# Edits to a nanobody against a glutaredoxin domain-containing protein from Alphaproteobacteria

Target sequence: MGVEIYTKDSCMFCKKAKEMFQENGIPYQEHDVSTVAKFKAMQDRITGAKTVPQIIIDGHLIGGFEVLDAHKEAIFAKLKKTRASG

Starting nanobody, numbered sequentially along the chain: EVQLQASGGGFVQPGGSLRLSCAASGYAFDFLSMGWFRQAPGKEREFVSAIDSDEPPRTYYADSVKGRFTISRDNSKNTVYLQMNSLRAEDTATYYCAPAVFSGGRYRGGEYAYWGQGTQVTVSS

The two are predicted to dock like this:
């Protein structure tokens, strides 16, 4: 279980995505993909990914920042429920 | 593995029908609005229809397809469908599926690196 965020240095939307999880109290694992090799490793997992951030929750892809932001109320409501209940 | 696999396209005469399917492997499907988009040669990809993740889900259609197309989803199969009736020549395009984003008062495809191959729909007399 968990949140994973693929990021690069100096990436504005990566910062915004991390802040969103931080403000909601949801821990996440960050994967820095600033090197070519690490970026390709991300692409092996997420076929066709061309940008960062990429957000995965419990092993399932949400998408990039735009998709996260558009669905944030539902995503964080569920994440908070599973954490508050436990 | 993350995949979007659209299928069900083909050749059909004007006035005919087709049913498209899109299997969304590896996505958090139950949380996401899903959409159909299409692209004709030499044109930009355009929005066709979207369905949200509410219960019951709300549906949205481009004006050009309203009343002719019906979107639906089956969360148990991670699949979204598009029933296309009363097809016209101008519906000829490659059809793609993807998570949909509502932004600026419009639905569009979210930032996504891989749209898949799509499925070709050709409407010709």
């Amino acid at each position: 279980m968990g949140v994973e965020i693929y990021t690069k240095d100096s990436c504005m939307f990566c910062k915004k995505a991390k802040e969103m999880f931080q403000e909601n109290g949801i821990p996440y694992q960050e994967h820095d993909v600033s090197t070519v090799a690490k970026f390709k490793a991300m692409q092996d997992r997420i076929t066709g990914a061309k940008t960062v951030p990429q957000i995965i929750i419990d092993g399932h892809l949400i998408g990039g920042f735009e998709v996260l932001d558009a669905h944030k109320e539902a995503i964080f409501a569920k994440l908070k429920k599973t954490r508050a209940s436990g | 593995e993350v995949q979007l696999q659209a299928s069900g396209g083909g050749f059909v005469q004007p006035g005919g029908s087709l049913r498209l399917s899109c299997a969304a492997s590896g996505y958090a499907f139950d949380f996401l609005s899903m959409g159909w988009f299409r692209q004709a040669p030499g044109k930009e990809r355009e929005f066709v229809s979207a369905i949200d993740s509410d219960e019951p889900p709300r549906t949205y259609y481009a004006d050009s397809v309203k009343g002719r197309f019906t979107i639906s989803r089956d969360n148990s199969k991670n699949t979204v469908y598009l029933q296309m009736n009363s097809l016209r020549a101008e519906d000829t395009a490659t059809y793609y599926c993807a998570p949909a984003v509502f932004s600026g008062g419009r639905y569009r495809g979210g930032e996504y690196a891989y749209w898949g191959q799509g499925t070709q729909v050709t409407v010709s007399s």

All structures and binding effects described here were computed, not measured.

## S33->G/Y114->K

By the model's reckoning, the S33->G/Y114->K variant bound about as well as the starting design, which remained the current lead. In CDR1, G33 kept the hydrogen bond to target H71, a backbone interaction that needs no side chain. In CDR3, Y114 had rested against target loop residues T47 and G48, whereas lysine only grazed T47. Binder F31 gained contacts with target I57 and L79, and binder S53 a backbone hydrogen bond to K78, so gains and losses may have cancelled.

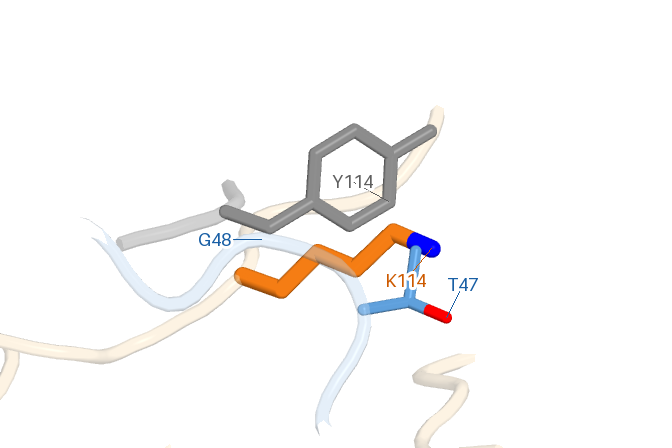
Y114->K near target T47 and G48, with the old side chain gray, the new one orange and target residues blue. Here and below, any dashes link polar atoms that lie close in one sampled model; the text follows the consensus of the predictions, so the two can differ.

## F31->Q

For the F31->Q variant, binding was expected to be weaker than the current lead's. The CDR1 phenylalanine had lain against target helix residues A74 and K78. The variant could not be placed reliably, but a polar amide is probably a poor partner for alanine and the hydrocarbon stem of lysine.

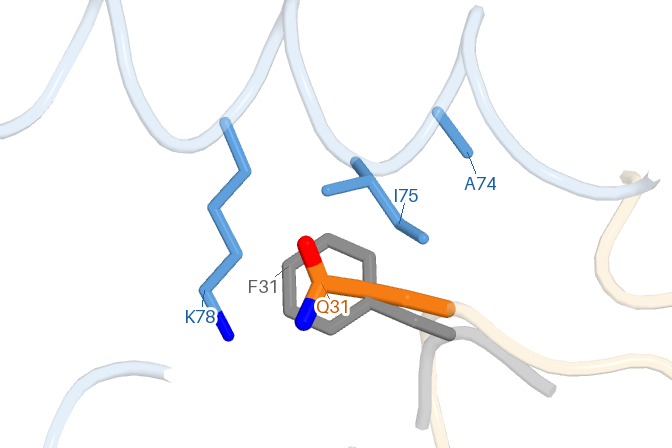
F31->Q with target A74, I75 and K78.

## Y112->K

Y112->K enhanced predicted binding and was carried forward. The CDR3 tyrosine had made no consistent contact with the target, whereas lysine reached loop residue T51, and binder F31 also met target I57. No salt bridge appeared, so the benefit may have come from the reach of a flexible side chain.

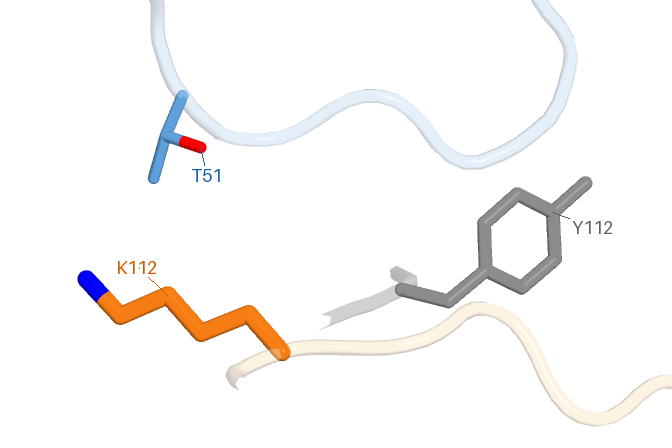
Y112->K near target T51, with the old binder superposed on the new pose.

## V101->R

The computed effect of V101->R on binding was strongly detrimental. This CDR3 valine had nestled against target helix residues E66, V67 and A70, and the variant had no dependable pose. Although arginine could complement E66 in charge, the site seemed better suited to a compact, nonpolar side chain.

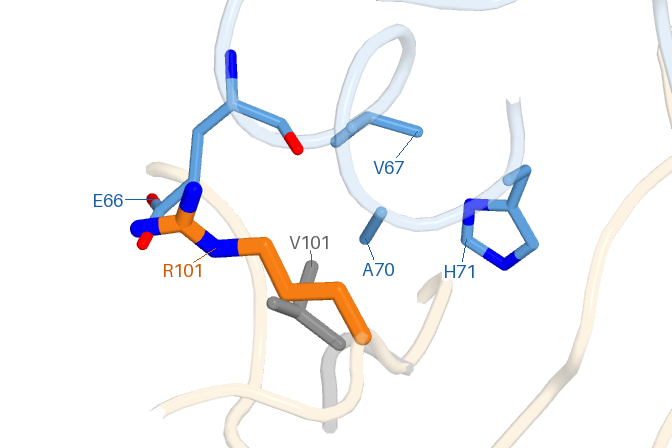
V101->R near target E66, V67, A70 and H71, with the variant superposed on the earlier design's pose.

## F31->S/R108->V

The prediction for F31->S/R108->V was a large loss of binding, and the variant's position on the target was uncertain. In the current lead, F31 contacted a largely hydrophobic target patch of I57, I62, I75 and K78, while R108 in CDR3 formed a salt bridge with target E66. Serine offers little nonpolar surface and valine has no charge, so either edit or both could have been responsible.

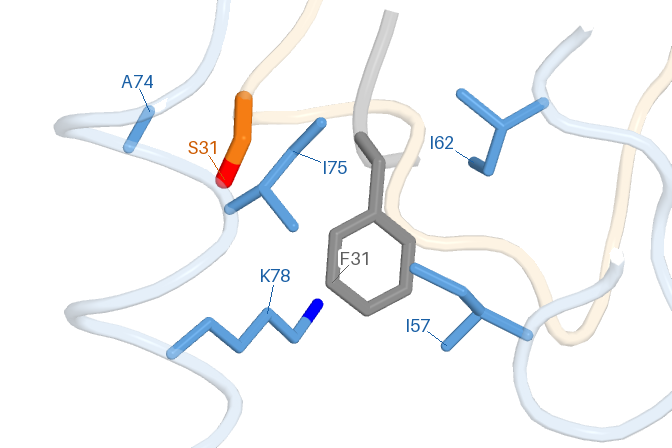
F31->S with target I57, I62, A74, I75 and K78.

## G110->S

When G110->S was introduced into the current lead, modelled binding held roughly steady, and the edit was not kept. The CDR3 glycine had skimmed target E66 and V67, and serine only brushed V67. Neighboring E111 lost both its backbone hydrogen bond to target E66 and its unfavorable proximity to that like charge, changes that may have offset each other.

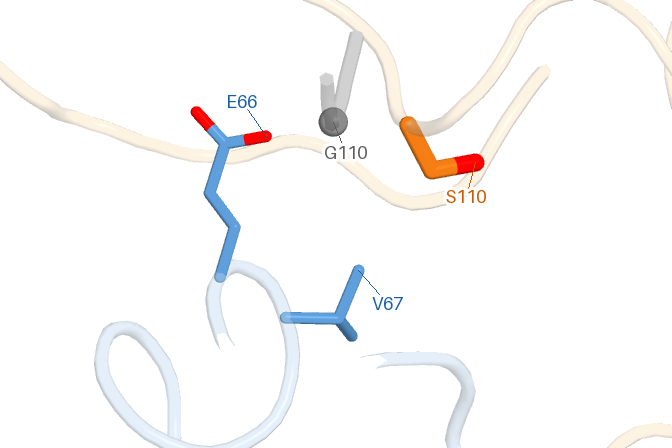
G110->S beside target E66 and V67.

## Y27->M

The model judged the Y27->M variant a weaker binder than the current lead. Both residues at this CDR1 position lay against target strand residue L61, though the flat ring may have fitted it better. CDR3 contacts also shifted: K112 left target T51, E111 exchanged its hydrogen bond to E66 for one to the G64 backbone, and Y114 gained contacts with I46 and Q54. No single change clearly explained the loss.

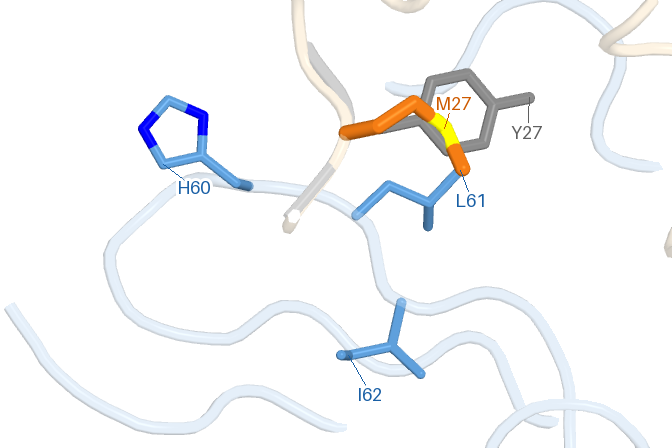
Y27->M beside target H60, L61 and I62.

## S33->F

For the S33->F variant, expected binding was far weaker than the current lead's, and no reliable pose emerged. The backbone of S33 had hydrogen-bonded to target H71. Since glycine had preserved that bond, the likely problem was the bulk of phenylalanine where the binder closely approached the helix.

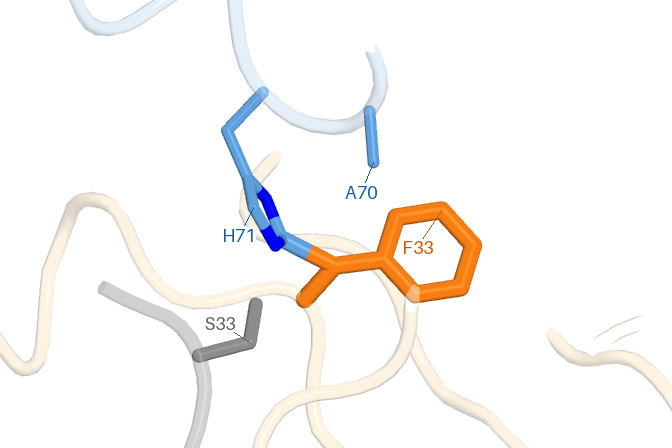
S33->F near target A70 and H71.

## F31->L/S53->V

The pair F31->L/S53->V enhanced predicted binding, and both edits entered the current lead. Leucine gave up the contact with target I57 but retained I62, I75 and K78, keeping the patch covered by a hydrophobic side chain. In CDR2, S53 had lightly touched target A74 and K78, and valine grazed only A74. Binder D30 traded a backbone hydrogen bond to K78 for a salt bridge, which may have helped. This comparison could not separate the two edits.

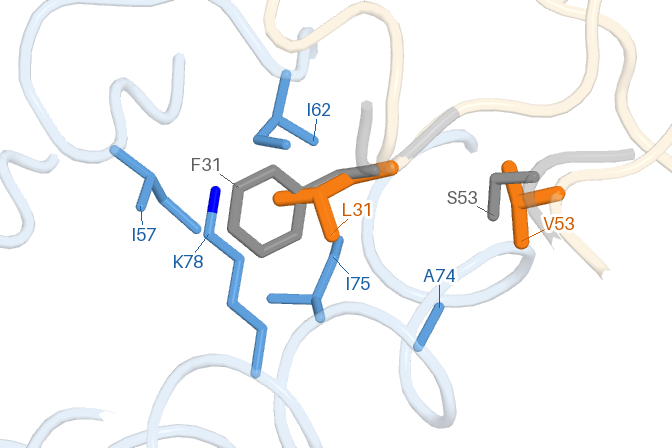
F31->L/S53->V with target I57, I62, A74, I75 and K78.

## E111->D

The modelled effect of E111->D on binding was about neutral, and the current lead was unchanged. The shorter CDR3 side chain added some packing against target E66, but the backbone hydrogen bond and the closeness of two negative charges both persisted.

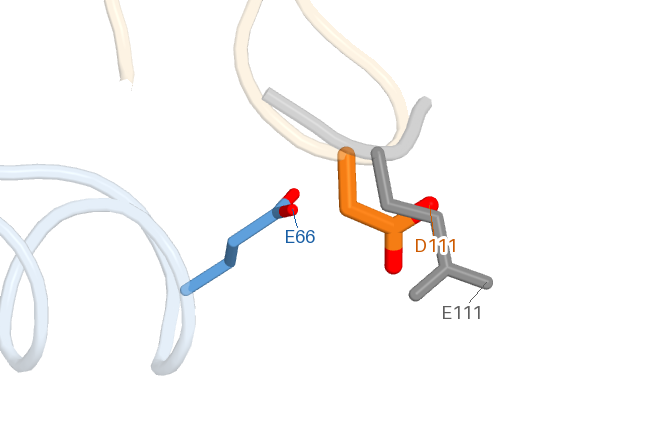
E111->D beside target E66.

## A28->T

A28->T was predicted to cause a large loss of binding. In CDR1, A28 had formed a backbone-to-backbone hydrogen bond with target L61, with its methyl group against H60 and I62. The variant could not be positioned with confidence. Such close pairing with a strand probably left too little room for branched threonine.

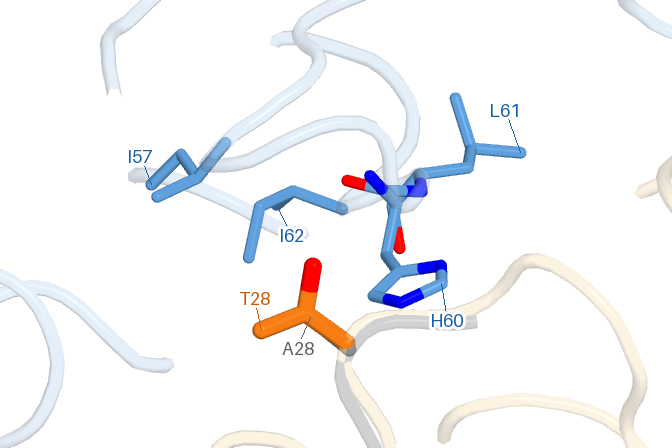
A28->T with target I57, H60, L61 and I62.

## L31->F/E111->D

When L31->F/E111->D was introduced into the current lead, predicted binding declined. Phenylalanine touched the same target residues as leucine (I62, I75 and K78), while D111 hydrogen-bonded to the G64 backbone instead of E66, though it stayed near that acid. The salt bridge from binder D30 to K78 disappeared, binder V2 and Y114 lost their contacts with T47, and Y114 met A49 and Q54. Because E111->D alone had been neutral, the result suggested that leucine suited position 31 better in this background.

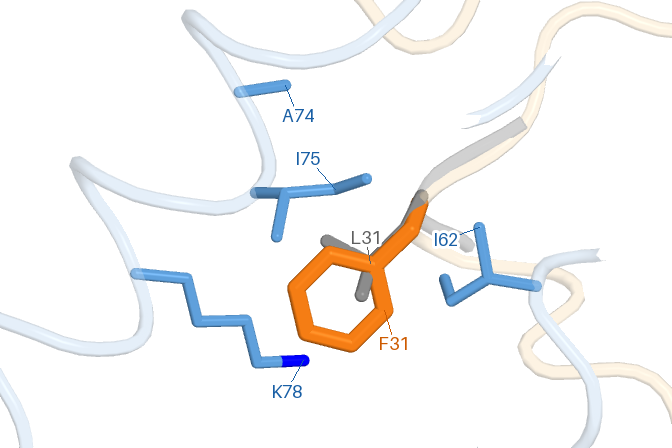
L31->F with target I62, A74, I75 and K78.

## R108->A

By the model's estimate, the R108->A variant was a weaker binder than the current lead. Arginine had formed a salt bridge with target E66, whereas alanine made no lasting contact. This single edit supported a contribution from the charge pair, which valine would also have removed earlier.

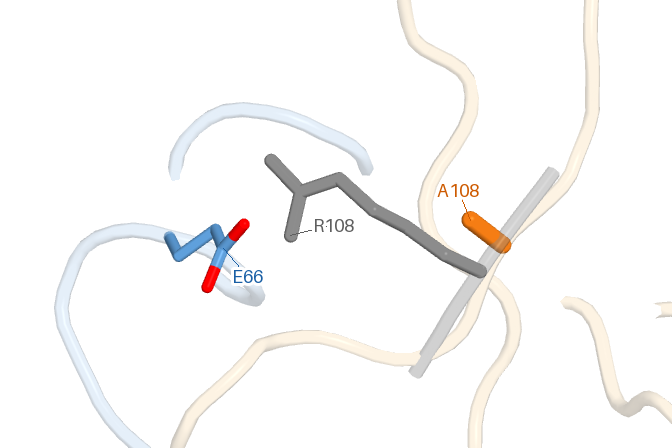
R108->A near target E66.

## A28->L/A100->H

For the A28->L/A100->H variant, binding was expected to be far weaker than the current lead's, with no trustworthy pose. Both alanines had made backbone hydrogen bonds, A28 to target L61 and A100, in CDR3, to target H71. Larger side chains may have obstructed these close approaches. That agreed with the threonine result at position 28, but the effect of A100->H alone remained unknown.

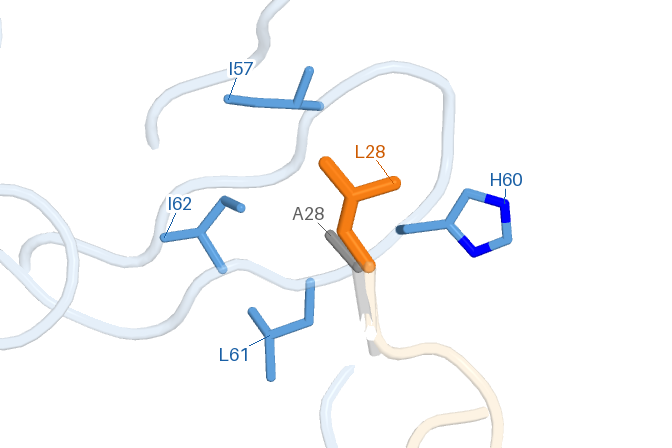
A28->L with target I57, H60, L61 and I62.

## D30->P/S33->F

D30->P/S33->F greatly diminished predicted binding and left the pose unresolved. Proline removed the CDR1 carboxylate that had paired with target K78, and phenylalanine replaced a serine lying against target H71. S33->F had been highly damaging alone in an earlier background, so the cost of proline could not be judged.

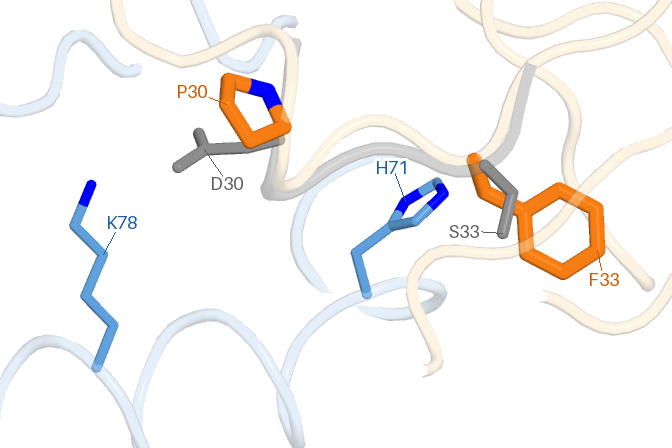
D30->P/S33->F near target H71 and K78, with the variant superposed on the earlier design's pose.

## G110->D

The computed effect of G110->D on binding was strongly favorable, and the variant became the current lead. Aspartate settled against target V67, which glycine had only skimmed. Binder V101 lost its contact with A70, and E111 lost its hydrogen bond and like-charge proximity to E66. Serine had changed E111 in the same way without benefit, so relief of repulsion seemed an insufficient explanation. Fuller contact with V67 may have helped, but the contacts did not account for so large a gain.

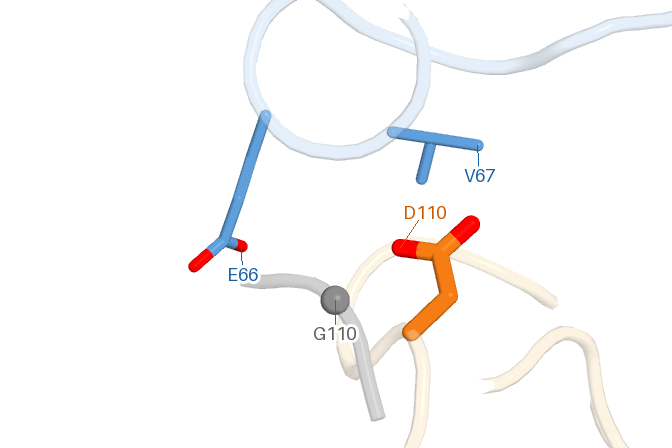
G110->D beside target E66 and V67.

## V101->R in the D110 background

The prediction for V101->R was a large loss of binding. Valine had contacted target E66 and V67, whereas arginine lay against E66 and A70 and formed a salt bridge with E66. Meanwhile, binder R108 lost its own bridge to E66, and framework V2 lost its backbone hydrogen bond to T47. Arginine thus appeared merely to replace an existing charge pair while sacrificing nonpolar contact with V67.

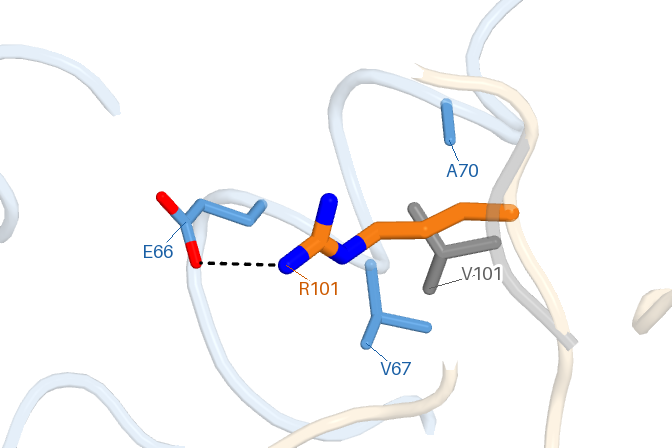
V101->R with target E66, V67 and A70.

## Final design and the target's preferences

The best design overall carried F31->L/S53->V/G110->D/Y112->K. It had a confidently modelled interface and was predicted to bind far better than the starting nanobody.

Final sequence: EVQLQASGGGFVQPGGSLRLSCAASGYAFDLLSMGWFRQAPGKEREFVSAIDVDEPPRTYYADSVKGRFTISRDNSKNTVYLQMNSLRAEDTATYYCAPAVFSGGRYRGDEKAYWGQGTQVTVSS

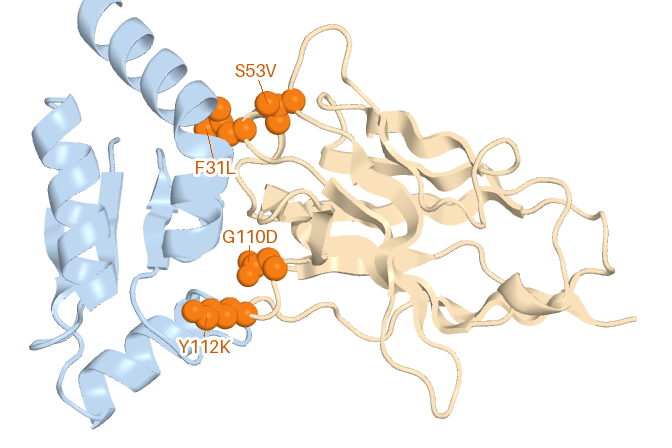
The final complex, with the target pale blue, the binder pale orange and side chains that differ from the start as orange spheres.

The predictions favored a close fit of CDR1 to the target strand at H60 to I62. Binder G26 and A28 hydrogen-bonded to the L61 backbone, while V2 and Y27 covered that residue. Alanine was preferred at position 28, and tyrosine over methionine at 27. The target patch of I62, I75 and K78 called for a hydrophobic residue at 31, apparently leucine ahead of phenylalanine, with D30 nearby to pair with K78. Binder L32, S33 and A100 met target H71, where position 33 needed to stay small.

At target E66 and V67, the predictions favored compact V101, a salt bridge from R108 and aspartate at 110. Lysine was preferred to tyrosine at 112, although its contact with T51 was not evident in the final interface, and position 111 accepted either acid. The changes to avoid were added bulk at 28 or 33, polar residues at 31, arginine at 101 and loss of the positive charge at 108.